Side-chain changes in an antibody Fv directed at CcmK2

A serine in a short loop between two strands marks this site on CcmK2, a carboxysome shell protein from Synechocystis sp. In the starting antibody Fv, CDR-L3 hydrogen-bonds to both its backbone and its side chain, while the heavy-chain loops cover neighbouring hydrophobic and charged residues. All structures and statements about binding here come from calculation, not experiment.

Target sequence: SIAVGMIETRGFPAVVEAADSMVKAARVTLVGYEKIGSGRVTVIVRGDVSEVQASVSAGIEAANRVNGGEVLSTHIIARPHENLEYVLPIRYTEEVEQFRTY

Starting design: VH: EVQLVESGGGLVQPGRSLRLSCTASGFTSFYPVDSWVRQAPGKGLEWVAEIFDTIKGPHTEYAESVKGRFTISRDDSKSIVYLQMNSLRTEDTALYYCTRLSLSLDESEGFPLKRTAVWGKGTTVTVSS VL: DIQMTQSPSSVSASVGDRVTITCRASQSIDDDLNWYQQKPGKAPKLLIYAADKLQSGVPSRFSGSGSGTDFTLTISSLQPEDFASYFCQQYDSYPYTFGGGTKVEME

Co-folded model of the target and the binder:
């Protein structure tokens, strides 16, 4: 439970759909939401790195199904306590699995 | 420990151009939104422009008073944010601050994210004949 | 543009006083409001975000409240270092407008 996953969307409906899918698709804990401004909202989850990767992939797909919603960015931090970042540019395609590293 | 240092200010005549730079150090890697905010002498604060990255490329926004004349940009390889100011007017005279809003990890409070808001000390632009 | 009307424009107070500053938006901004402190010759410092959330490192004597159009910053017991100017800023929609400021000065 040391990895962190984040999806930022434009529009609240998309981030809610992302959050729902993320917690249903993998063993992750919803940490919360952060609003940055102008409808930009980020949902944050924690869990083992493989679970966070699966969670973020599912969340992207869910957010993209929402009309008027848009995924703006995503981030996965595999080892946050080491001050070492793995930032994986997760897209809504299945090809991103090749970027899963530990 | 994020630091922002502005440079490029000076005295210029109306109609001329200046480019401001903002050098960032001590980075956080999450959601950096870089902005320029100005403060005219004896006046309040005015938001000028911002830039942030998206998966479709950088996104920019401008105050109406500067739209078409000012351009914000970012050179990620050098961690520098620019404000290109063209067709300067006397009402553009102000102290220009660079700001960055980002999220960073802070496990000391059991919550993994905290908001980090940093402002530089500003660079002065004076537009007069 | 969303106009942010801040009052009062100045207040004279003594150490230990309770100081209340208000900010009104010309349309609803939900809770997308920052409060800043600015001392002469210095950059603004964020105190409160999301209308009522205390920024890390800011003393608990500062608090914010409100949603929609009416917002309040409260300093529960004024300290010598709190004499400064205070600004609200909305970040609901572009452009991110600031209030006109309130100068808190020693009586």

Numbering is sequential along each chain and follows no antibody scheme. Binder residues carry the label VH or VL; unlabelled residues, such as that serine, S38, belong to the target. Each trial modifies the working design, the best so far, and is compared with it.

Trial 1. VH F30W, VH L105I and VH L113I make predicted binding stronger and are carried forward. In CDR-H1, the larger ring of VH W30 keeps M6 and I77 and exchanges E85 for H75. In CDR-H3, VH I105 keeps I77, trades P80 for V4 and R79, and hydrogen-bonds through its backbone to E85, while VH I113 keeps I44 but leaves M6. The binder shifts, bringing VH P32 and VH L101 against I36. A better hydrophobic fit is plausible, although no change is isolated.

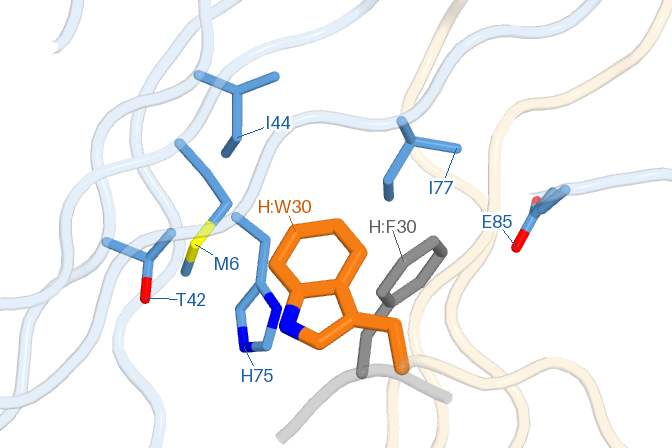
VH F30W beside M6, H75, I77 and E85, with the old side chain gray, the new one orange and target residues blue. Here and below, any dashes link polar atoms that lie close in one sampled model; a bond that most other predictions lack is treated as absent in the text.

Trial 2. With VH W30F, VH F52D and VL D92H, predicted binding is much weaker. The smaller VH F30 loses H75. In CDR-H2, VH D52 replaces packing against R40 with a salt bridge, but sits near the similarly charged E8, which may offset the gain. VL H92 preserves the backbone hydrogen bond to S38.

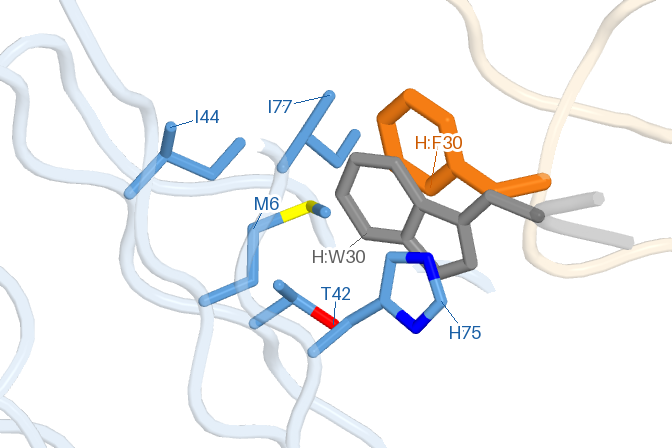
VH W30F with M6, H75 and I77.

Trial 3. VH W30F, VH F52R and VH I105L give weaker predicted binding. VH R52 reverses the aspartate's arrangement, pairing with E8 while lying against the positive R40. Either charge at this position thus meets a potentially repulsive neighbour. VH F30 trades H75 for L84, VH L105 retains only V4, and the altered pose takes VH P32 and VH L101 off I36.

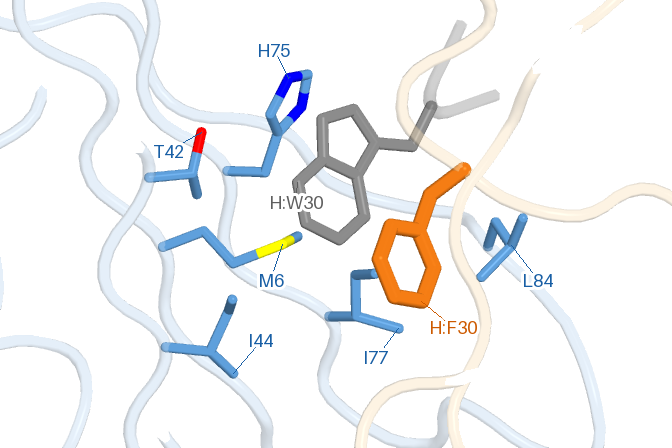
VH W30F among M6, H75, I77 and L84.

Trial 4. After VH W30Y, VH F111R and VH R115E, predicted binding is much weaker. The variant cannot be placed reliably, so its contacts are unknown. In the working design, VH W30 rests on M6, H75 and I77, while in CDR-H3 VH F111 grazes R46 and VH R115 forms a salt bridge with E34. Reversing the charge opposite E34 is one likely cost.

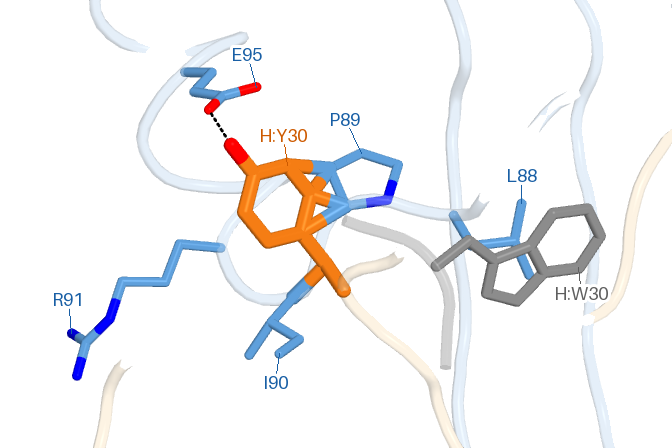
VH W30Y near L88, P89, I90 and R91, with the old binder superposed on the new pose.

Trial 5. VH F52S and VH K114L leave predicted binding about the same and are not kept. VH S52 hydrogen-bonds to R40 in place of ring packing, and VH L114 reaches P89, where the lysine has no regular partner. CDR-H1 moves onto Y86, but the VH E50 salt bridge to R40 and VH I113 packing on I44 disappear. Gains and losses may cancel.

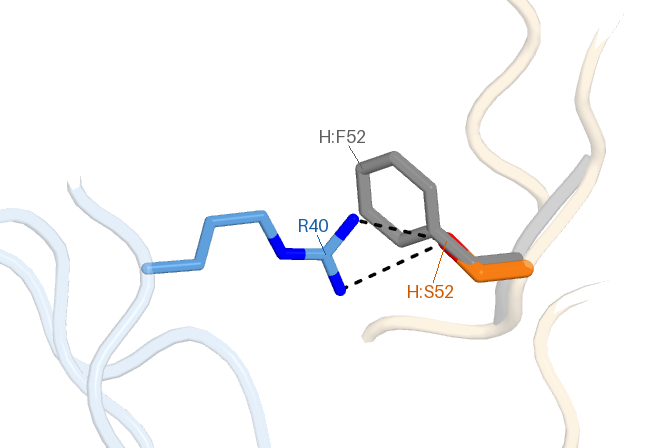
VH F52S beside R40, with the old binder superposed on the new pose.

Trial 6. For VH I55F, VH F111Q and VL Y96H, predicted binding is essentially unchanged, and the working design stands. In CDR-H2, VH F55 keeps the backbone bond to L72 and extends its packing to residues including V71, F99 and Y102. VH Q111 turns a marginal contact with R46 into hydrogen bonding. VL H96 still bonds to S38 but lacks the tyrosine's packing on G37 and S38. Broader contact alone does not ensure improvement.

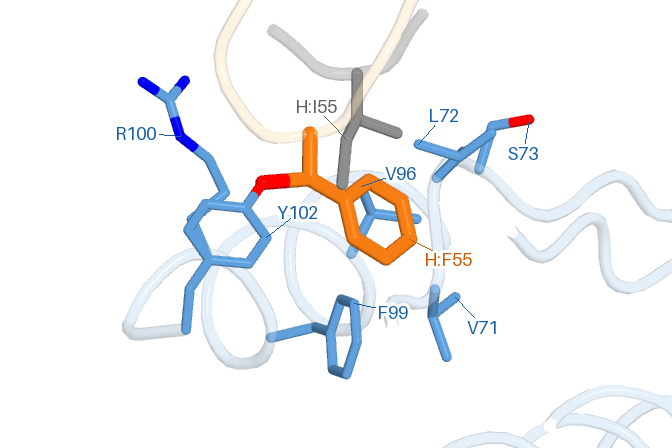
VH I55F with V71, L72, S73, F99 and Y102.

Trial 7. VH D53N and VL D32E yield slightly stronger predicted binding, and both enter the working design. VH residue 53, in CDR-H2, only brushes S73 in either form. In CDR-L1, the longer VL E32 packs against K35, whereas the aspartate forms a salt bridge. These contacts do not explain the small gain.

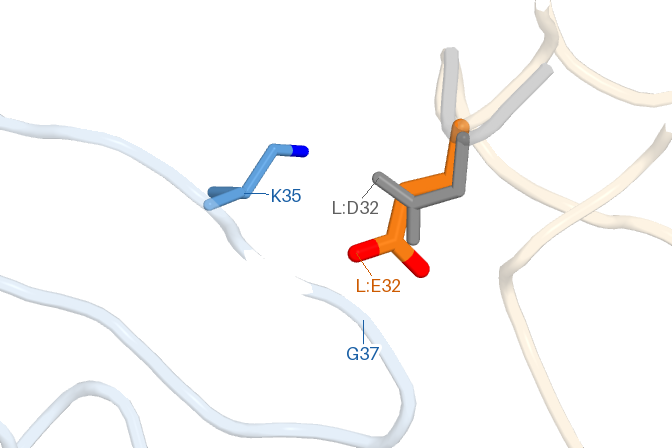
VL D32E next to K35 and G37.

Trial 8. With VH G110D, VH P112I and VH A117G, predicted binding is about the same, and none is adopted. These CDR-H3 positions have no consistent target contact beforehand, and afterwards only VH D110 grazes R46. Their peripheral role may explain the tolerance. New packing by VH S29 and VH W30 brings no evident benefit.

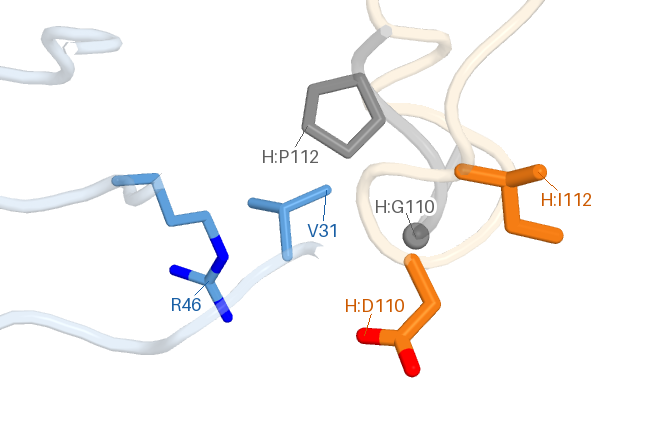
VH G110D and VH P112I with V31 and R46.

Trial 9. VH W30Y, VH Y31R and VL E32D make predicted binding much weaker. VH Y30 keeps I77 but leaves M6 and H75 for Y86, L88 and Y92. VH R31 gains a salt bridge to E8 while losing the tyrosine's contact with H75 and its bond to the E8 backbone. VL D32 pairs with K35 again. Despite these salt bridges, the rearranged CDR-H1 may fit less well, and VL Y96 loses its bond to the S38 backbone.

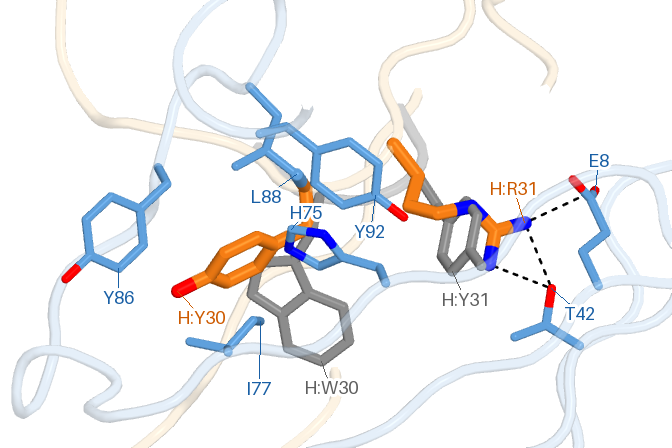
VH Y31R and VH W30Y with E8, T42, H75, I77, Y86 and Y92.

Trial 10. VH P32R, VH G110D and VH I113L have little effect on predicted binding and are set aside. From previously unengaged positions, VH R32 skims F99 and the VH D110 backbone bonds to R46. VH L113 packs on I44 as isoleucine does, suggesting that either aliphatic residue serves. The binder moves, and VL Y96 again loses its bond to the S38 backbone.

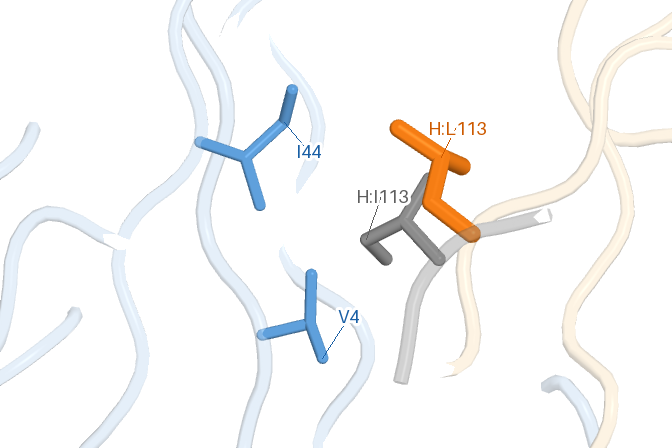
VH I113L beside V4 and I44.

Trial 11. With VH P32S, VH F52S and VH A117G, predicted binding is stronger, and all are retained. VH S52 replaces packing on R40 with a hydrogen bond, adding no charge near E8. VH residues 32 and 117 lack stable target contacts before and after, but the pose adjusts, and VH Y31 gains a hydrogen bond to E8 and packing on I36. Because VH F52S and VH A117G also occur in neutral trials, removing the proline may help CDR-H1 settle, though the combination could equally be responsible.

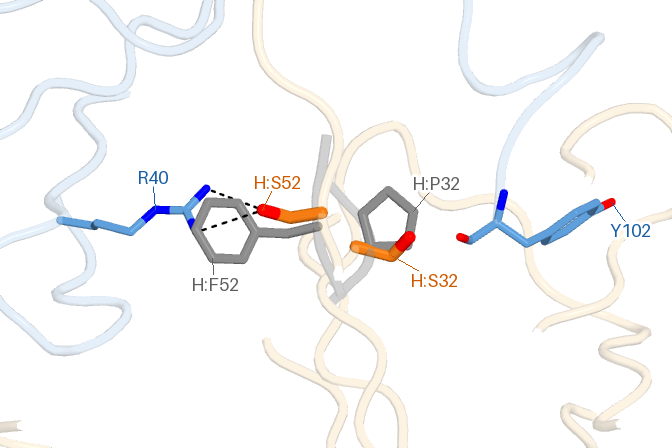
VH F52S and VH P32S with R40 and Y102.

Trial 12. VH R100V, VH L103K and VL Y91A result in much weaker predicted binding. No dependable pose emerges, so only the old contacts offer clues. VH L103 lies against M6 and E34, VL Y91 covers I36 and shares a backbone bond with S38, and VH R100 has no regular target partner. Placing a charge by M6 and removing the ring from I36 could both be costly.

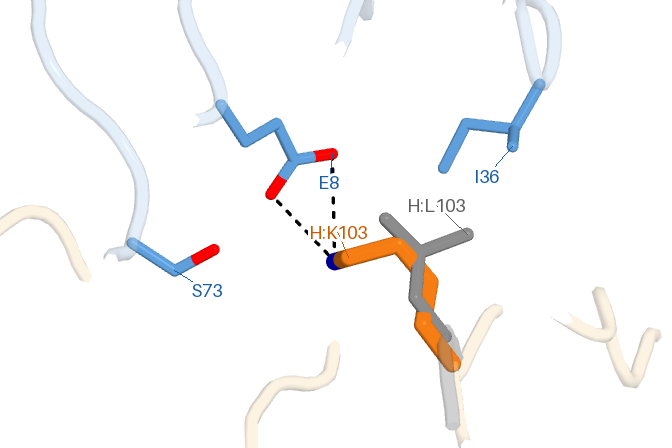
VH L103K with E8, I36 and S73, the old binder overlaid on the new pose.

Trial 13. Following VH W30H, VL Y49R and VL Y96N, predicted binding is far weaker. VH H30 leaves H75 and I77 for E95 and E97 as the binder repositions. VL N96 keeps a hydrogen bond to S38 but no longer packs on G37 and S38. In the framework, VL R49 converts a glancing contact with E34 into a salt bridge, apparently too little to offset the lost aromatic packing.

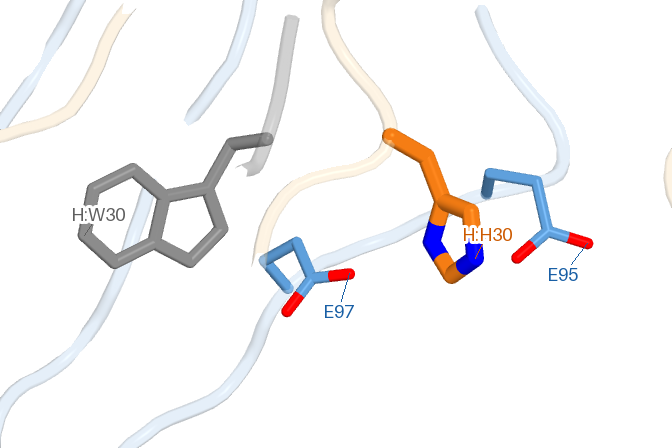
VH W30H near E95 and E97, the old binder overlaid on the new pose.

Trial 14. Combining VH Y31N, VL D92N and VL Y94G makes predicted binding much weaker. VH N31 gives up the tyrosine's contacts with M6, E8 and I36 and bonds through its backbone to H75. VL G94 scarcely reaches S38, which the tyrosine both packs against and hydrogen-bonds, whereas VL N92 preserves its backbone bond. Removal of the rings is the likeliest cause, though their contributions cannot be separated.

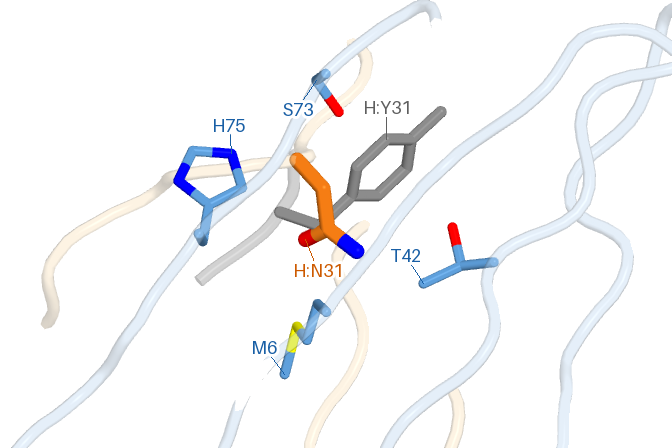
VH Y31N with M6, T42, S73 and H75, the old binder overlaid on the new pose.

Trial 15. VH W30L, VH R100V and VH L101Q lead to far weaker predicted binding. VH L30 maintains the H75 and I77 contacts and adds M6, while VH Q101 replaces packing on I36 with a bond to its backbone. In the shifted pose, VH Y31 loses E8 and I36. Uncovering I36 may matter, and VH R100V, without lasting target contact in either form, could alter the shape of CDR-H3.

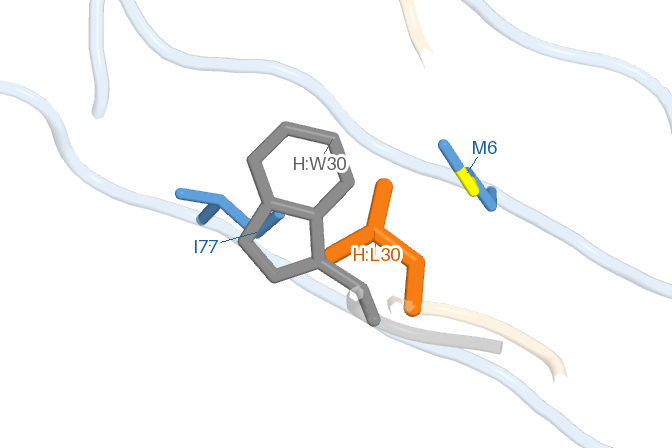
VH W30L beside M6 and I77, with the old binder superposed on the new pose.

Trial 16. With VH N53D, VH I105L and VH P112I, predicted binding is about the same, so the working design stays. VH D53 still only brushes S73, VH L105 moves from V4 to V31 and I90, and VH I112 gains a faint contact with V31. Added packing by VH W30 may balance the contacts that VL D30 and VL E32 lose with K35.

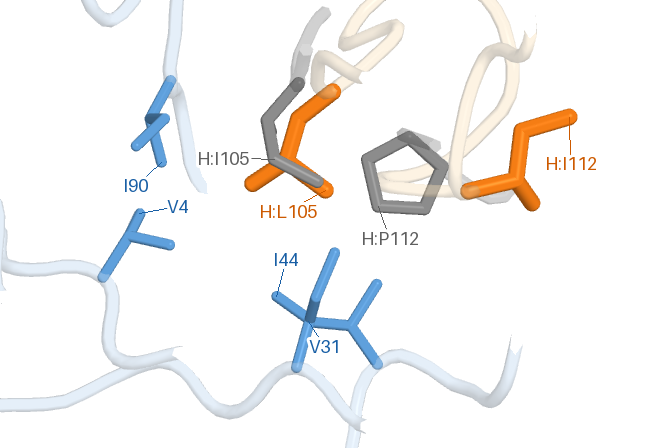
VH I105L and VH P112I with V4, V31, I44 and I90.

The best design overall comes from trial 11, and its predicted binding is much stronger than that of the start. It carries VH F30W, VH P32S, VH F52S, VH D53N, VH L105I, VH L113I, VH A117G and VL D32E, and its interface is modelled with confidence.

Final design: VH: EVQLVESGGGLVQPGRSLRLSCTASGFTSWYSVDSWVRQAPGKGLEWVAEISNTIKGPHTEYAESVKGRFTISRDDSKSIVYLQMNSLRTEDTALYYCTRLSLSIDESEGFPIKRTGVWGKGTTVTVSS VL: DIQMTQSPSSVSASVGDRVTITCRASQSIDDELNWYQQKPGKAPKLLIYAADKLQSGVPSRFSGSGSGTDFTLTISSLQPEDFASYFCQQYDSYPYTFGGGTKVEME

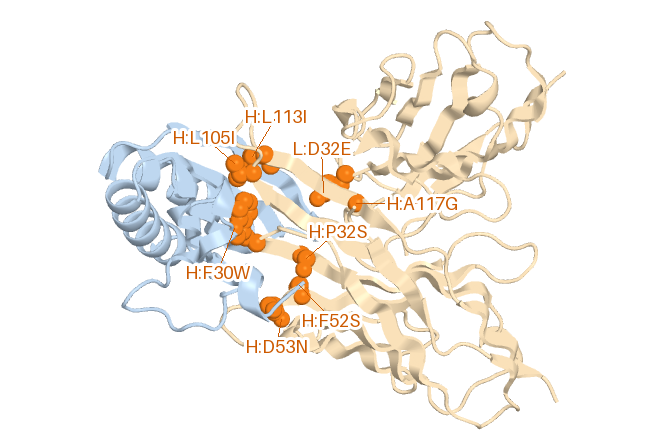
The final complex, with the target pale blue, the binder pale orange and side chains that differ from the start as orange spheres.

The predictions favor a binder that covers the target's hydrophobic strand residues: tryptophan at VH 30 against I77, tyrosine at VH 31 across M6, E8 and I36, and aliphatic side chains at VH 101, 103, 105 and 113 over I36, M6, V4 and I44. Around the S38 loop, they favor tyrosines at VL 91, 94 and 96, combining packing with hydrogen bonds. The preferred model also pairs VH E50 with R40, VH K56 with E70, VH R115 with E34 and acidic CDR-L1 residues with K35, and keeps VH 52 uncharged near E8 and R40.

Weaker predicted binding accompanies replacing VH W30, removing those tyrosines, charging VH 52, making VH 101 or VH 103 polar, or reversing the charge of VH R115. Since these changes all come in combinations, their individual costs remain uncertain. Overall, the predictions favor preserving aromatic and aliphatic packing over trading it for new salt bridges.